# Mutating a minibinder against ZapA

The target is ZapA, a cell division protein, here from Betaproteobacteria. Its site combines largely hydrophobic helical surfaces with an exposed strand edge.

Target sequence: MSSKNITVTIMAREFIVACPEGQEKSLLDSVQYLNQKIDLIQSQGSIVGIDRIIIMAALNITNELINSNTSDGEGLSQFRHKISSIEHQIDEVLAQN

Starting binder, 63 residues: NMSKSEKAIEEVIDLLKELVNVLKTGKGTVKAGDITVEPKKDDKDSKLAAIIALIVHIVQQLQ

This is the structural model for those sequences.
């Protein structure tokens, strides 16, 4: 057996995650981290829509990755420019609804 | 020539671009390493499943 199906709950919805055997702990920790970010964003009170909340969580976590792995300002600026472009595209798509 | 950490960030940026396409079209998948995510009950949550797969992958890069 090379993979396992694990049921996780995110925003009161169930998802089946297929993950390689031996990665179950890492998966569950990652889901818990995601749920913590979602709870924080929801506690701010003004954001509605499951898609918007989860996308904001994804962007926040991506910024954490960039900040923790980039030691100089030139590298950081390049990645932030790319992220800003993506954020604008996401805002445009969500505004069309 | 990019470092290992810069390559991981570039991969995440490419995954975010795929996510934007899923949001625009309402269909498609995001492939995030060896992790796949599907809604258990309702395929209307397929967009959310794609986002979750991406986020799990990103969190694993922080490990």
């Amino acid at each position: 057996m090379s993979s396992k199906n694990i049921t996780v709950t995110i925003m009161a919805r169930e998802f089946i995650v297929a993950c390689p055997e031996g990665q179950e702990k890492s998966l569950l920790d990652s889901v818990q981290y995601l749920n913590q970010k979602i709870d924080l964003i929801q506690s701010q009170g003004s954001i509605v829509g499951i898609d918007r909340i989860i996308i904001m969580a994804a962007l926040n976590i991506t910024n954490e990755l960039i900040n923790s792995n980039t030691s100089d300002g030139e590298g950081l600026s390049q990645f932030r420019h790319k992220i800003s472009s993506i954020e604008h595209q996401i805002d445009e798509v969500l505004a069309q609804n | 020539n990019m470092s290992k950490s810069e390559k991981a960030i570039e991969e995440v940026i490419d995954l975010l671009k795929e996510l934007v396409n899923v949001l625009k079209t309402g269909k498609g998948t995001v492939k995030a390493g060896d992790i796949t995510v599907e809604p258990k009950k309702d395929d209307k949550d397929s967009k959310l499943a794609a986002i979750i797969a991406l986020i799990v992958h990103i969190v694993q890069q922080l490990q």

All structures and outcomes here come from computation, with no affinity measured.

The binder lays two helices against the target and pairs a strand with it. Each design mutates the template, the best binder so far, and is compared with it.

## Design 1: V12F, K24R and A49G

In the first helix, V12 contacts target T62 and L65, and K24 contacts target V93; in the second, A49 meets target F15. The design ranks worse, with no reliable pose. Crowding by phenylalanine or helix loosening by glycine could be responsible.

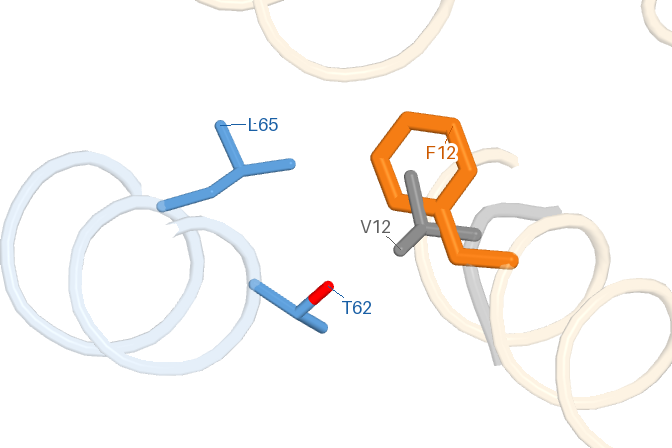
V12F beside target T62 and L65, with the old side chain gray, the new one orange and target residues blue. Dashes in these pictures mark polar contacts in a single prediction; only those that persist from model to model count as bonds in the text.

## Design 2: I9M, L16I and I58F

I9 lies against target L65, I66 and F79, L16 against target I86, and I58 against target I61. Predicted binding is reduced. M9 retains only F79, position 16 keeps its partner, and F58 moves to target T62 and L65. Binder S5, E6 and E10 also lose packing, suggesting a poorly seated first helix.

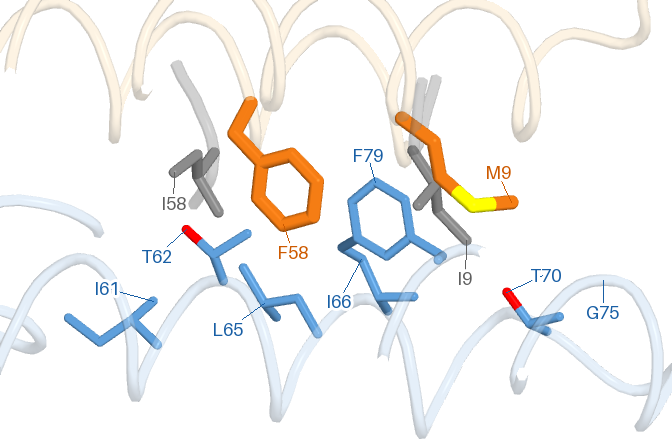
I9M and I58F near target I61, T62, L65, I66 and F79.

## Design 3: D34H, I51V and I55R

Loop residue D34 touches target P20. In the second helix, I51 contacts target I54 and I55, while binder I55 contacts target L34 and A58. This is a far poorer predicted binder, without a dependable pose. Burying arginine's charge among hydrophobic residues is a plausible, though unisolated, cause.

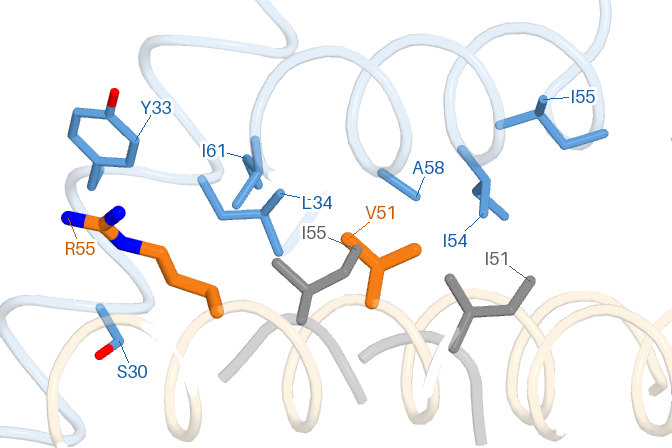
I55R and I51V among target L34, I54, I55 and A58.

## Design 4: A49K, L54V and Q60I

A49 touches target F15, L54 has no consistent partner, and Q60 hydrogen-bonds to target S26. The combination is expected to hurt. K49 and V54 make no lasting contact, and I60 only grazes target Q23 and S30. The lost packing and hydrogen bond may both matter.

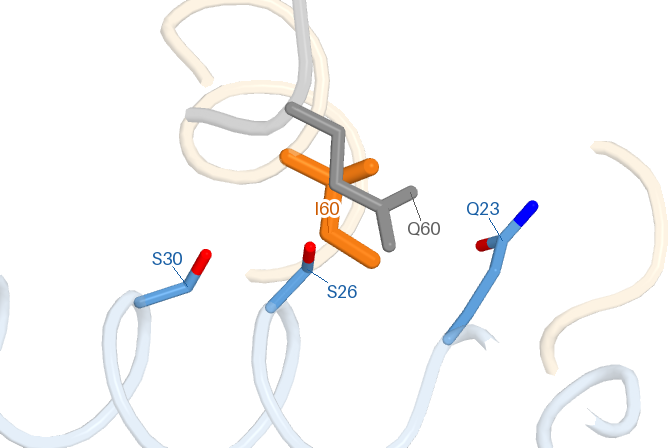
Q60I near target Q23, S26 and S30.

## Design 5: S5K

S5, early in the first helix, rests against target N69. Predicted binding is essentially unchanged. Lysine keeps that contact without finding a new partner.

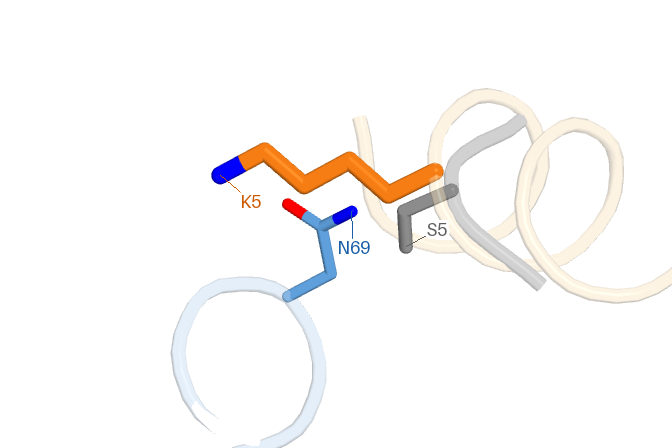
S5K beside target N69.

## Design 6: H57Y

H57, in the second helix, makes no regular target contact. The design ranks about the same. Tyrosine is also out of reach, which probably explains the indifference.

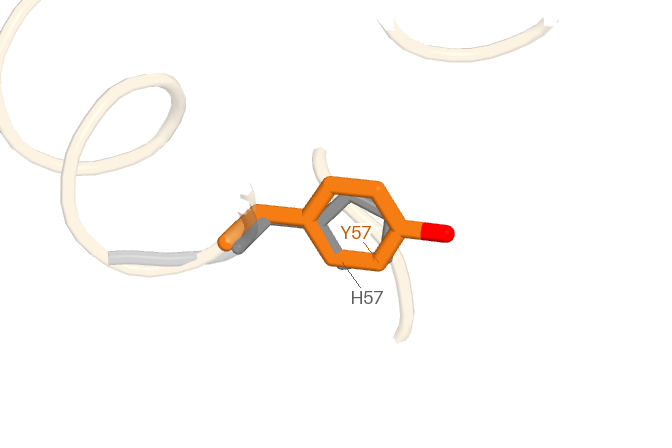
H57Y, with no target residue close enough to draw.

## Design 7: V12P, L16F and K47R

V12 contacts target T62 and L65, L16 contacts target I86, and K47 forms a salt bridge with target D51. These mutations are expected to reduce affinity. F16 adds target A58, L59 and I83, but P12 hardly reaches its partners and R47 loses the bridge. Proline, lacking a backbone NH, may distort the helix.

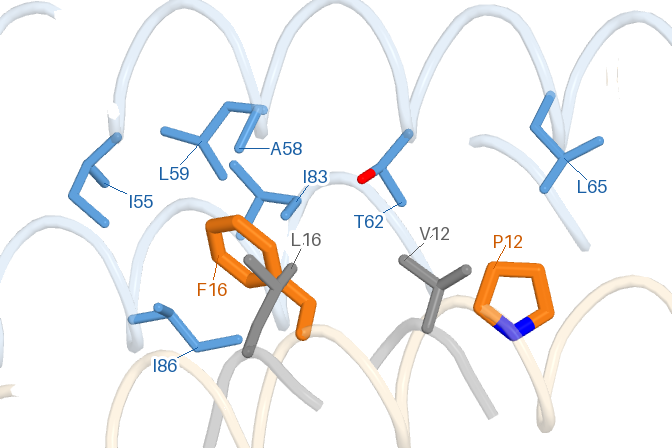
L16F and V12P near target A58, L59, T62, L65, I83 and I86.

## Design 8: S5K, K17D and A53L

S5 contacts target N69, K17 brushes target I86, and A53, in the second helix, has no stable partner. Predicted binding is improved, and this design becomes the template.

The pose shifts. L53 nestles among target I10, L27, S30 and V31, K5 hydrogen-bonds to target S68 and the L65 backbone, and D17 stays peripheral. Binder D43 and S46 engage target R13, although E10 and K47 lose their salt bridges. Since S5K alone was neutral, leucine filling a hydrophobic hollow is an attractive explanation, but it is not tested alone.

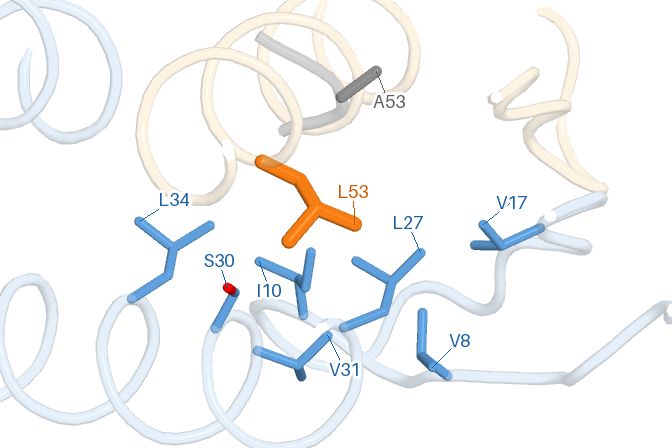
A53L among target I10, L27, S30 and V31, with the old binder laid onto the new pose.

## Design 9: H57Y

In the shifted pose, H57 contacts target S26 and L27 and hydrogen-bonds to target S30. The ranking holds roughly level. Tyrosine keeps the packing and bonds to target Q23 instead, apparently an even trade, although binder Q61 also gains a bond to target S26.

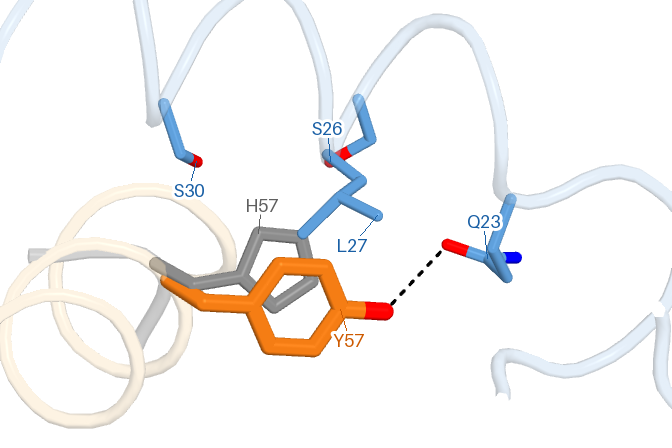
H57Y near target Q23, S26, L27 and S30.

## Design 10: I35M, E38Y and H57F

On the strand, I35 touches target C19 and E38 makes a backbone hydrogen bond with target I16; H57 adjoins target S26, L27 and S30. Predicted binding is about the same. M35 adds target V17 and P20, Y38 leans on I16, and F57 keeps its packing without the hydrogen bond. Extra contact brings no evident net gain.

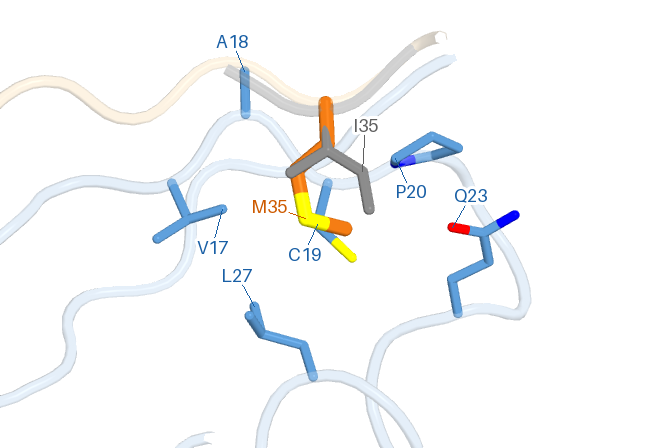
I35M beside target V17, C19 and P20.

## Design 11: E6Q, D43T and S46V

E6 contacts target F79. Loop residue D43 forms a salt bridge with target R13, while S46 hydrogen-bonds to R13 and touches target F15. The result is a poorer predicted binder. Q6 and V46 keep their aromatic neighbors, but both links to R13 vanish, as does binder K40's backbone bond to target E14. Those polar links may steady the strand's end.

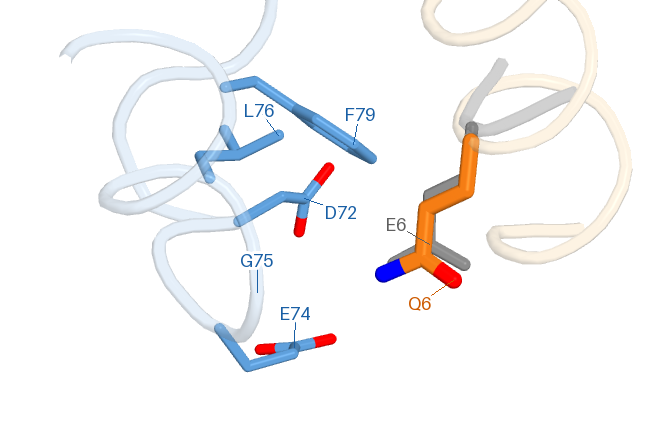
E6Q near target L76 and F79.

## Design 12: E38A

E38 pairs with target I16 through its backbone. Truncation leaves predicted binding essentially unchanged. Alanine preserves the bond, so the side chain seems dispensable.

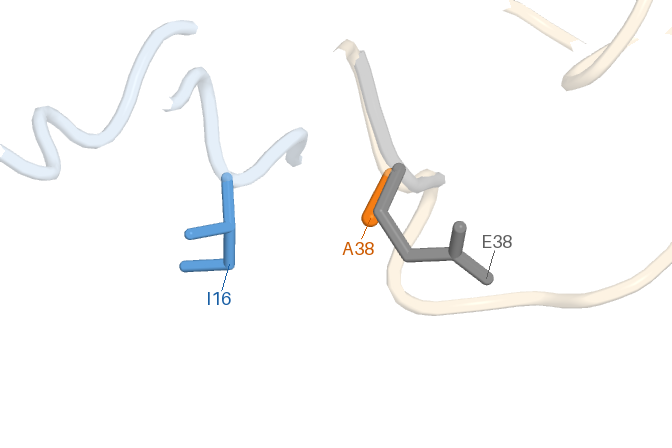
E38A opposite target I16.

## Design 13: E10I, L16F and V20R

Along the first helix, E10 contacts target F79, L16 target T62 and I86, and V20 target Q89 and I90. The design ranks worse. Position 10 keeps F79, F16 adds target A58, L59 and I90, and R20 hydrogen-bonds to Q89 but leaves I90. Binder I9 loses target L65, as in design 7, and V12 loses T62, so the larger ring may displace the helix.

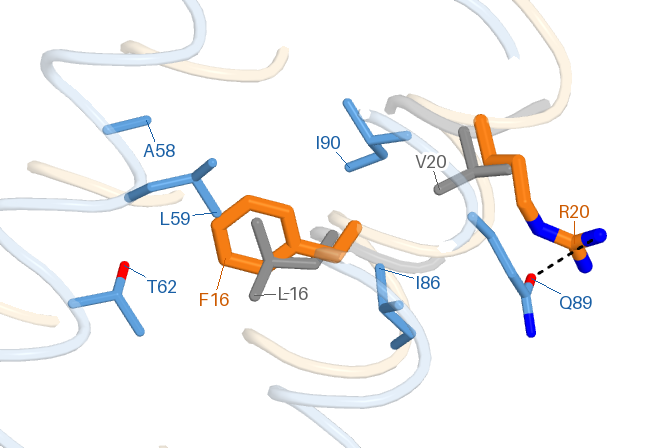
L16F and V20R near target A58, L59, T62, I86, Q89 and I90.

## Design 14: I52L, H57Y and L62A

In the second helix, I52 contacts target L34, I54 and A58, H57 adjoins target S26, L27 and S30, and L62 skims target L65. This is a far better predicted binder and the new template.

L52 adds target A57, Y57 bonds to target Q23, and A62 remains marginal. Binder Q60 and Q61 gain hydrogen bonds to target S30 and S26, respectively. H57Y alone was neutral, so leucine's shape and greater helix propensity may matter, though the mutations could act jointly.

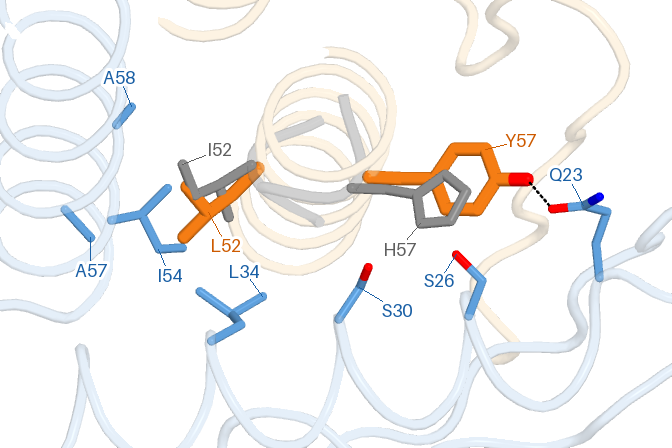
I52L and H57Y near target Q23, S26, L34, I54, A57 and A58.

## Design 15: A62M

A62, near the binder's C-terminus, scarcely reaches target L65. The mutation is expected neither to help nor to hurt. Methionine settles against L65, perhaps offset as binder V56 loses target Y33 and Q60 loses its bond to target S30.

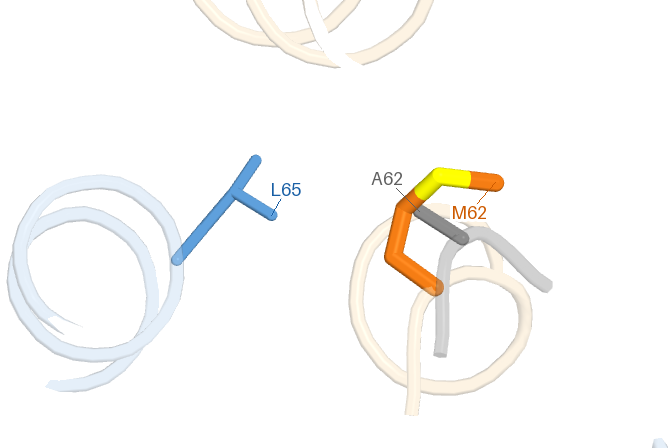
A62M beside target L65.

## Design 16: M2L, I9W and L53V

M2, in the N-terminal loop, grazes target F79; I9 contacts target L65, I66 and F79; and L53 sits among target I10, L27, S30, V31 and L34. Predicted binding is greatly reduced. The pose shifts, W9 adds target N69 and L76, and both L2 and V53 disengage. Valine is probably too short for the hollow, and tryptophan may also push the binder aside.

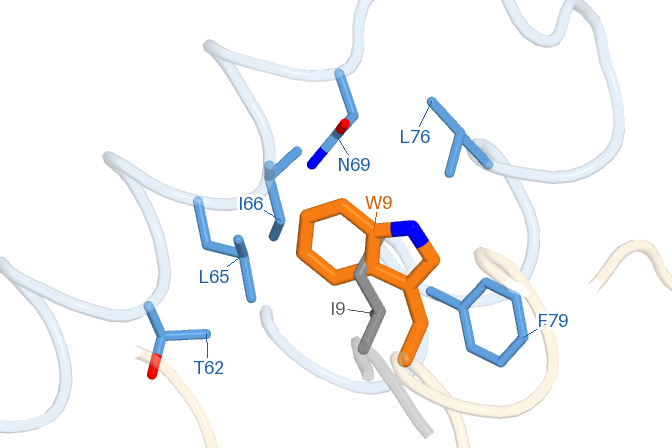
I9W among target L65, I66, N69, L76 and F79.

## Design 17: L54G

L54, in the second helix, has no persistent target contact. The mutation is expected to enhance affinity and is kept. Glycine makes no contact either, and although binder I35 gains target V17, the contacts do not explain the improvement.

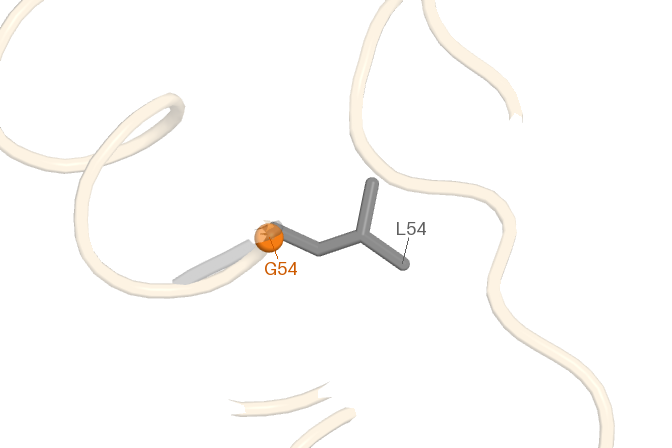
L54G, with no target residue close enough to draw.

## What this target wants from a binder

Design 17 is the best overall, ranking far better than the start, with a confidently predicted interface. It carries S5K, K17D, I52L, A53L, L54G, H57Y and L62A.

Final sequence: NMSKKEKAIEEVIDLLDELVNVLKTGKGTVKAGDITVEPKKDDKDSKLAAILLGIVYIVQQAQ

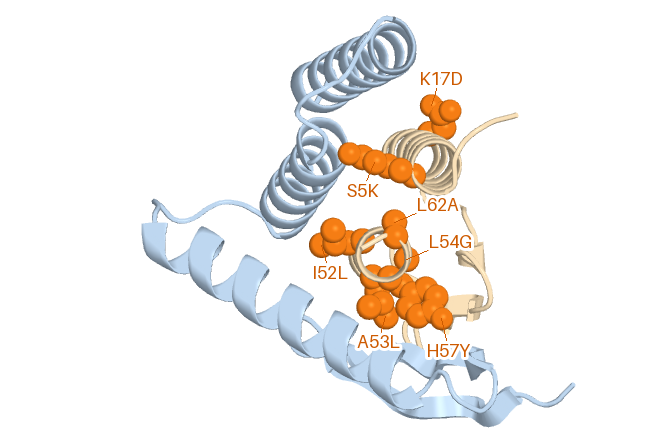
The final complex, with the target pale blue, the binder pale orange and side chains that differ from the start as orange spheres.

The predictions favor medium-sized aliphatic side chains at the core. Binder I9, V12, I13, L16, V20 and L23 line the target's helices, while L52 and L53 occupy the surface around target L34. Binder residues 36 to 40 pair with the target strand, where position 38 needs little beyond its backbone.

At the margins, the models favor acidic or hydrogen-bonding residues at binder positions 43, 45 and 46, facing target R13, and polar groups at 60 and 61, near target Q23, S26 and S30. Positions 5, 57 and 62 tolerate alternatives, and glycine is preferred to leucine at 54 for unclear reasons.

The predictions disfavor large aromatics at 9, 12 or 16, proline at 12, positive charge at 49 or 55, and a shortened side chain at 53. These warnings all come from combined mutations, so each remains an inference.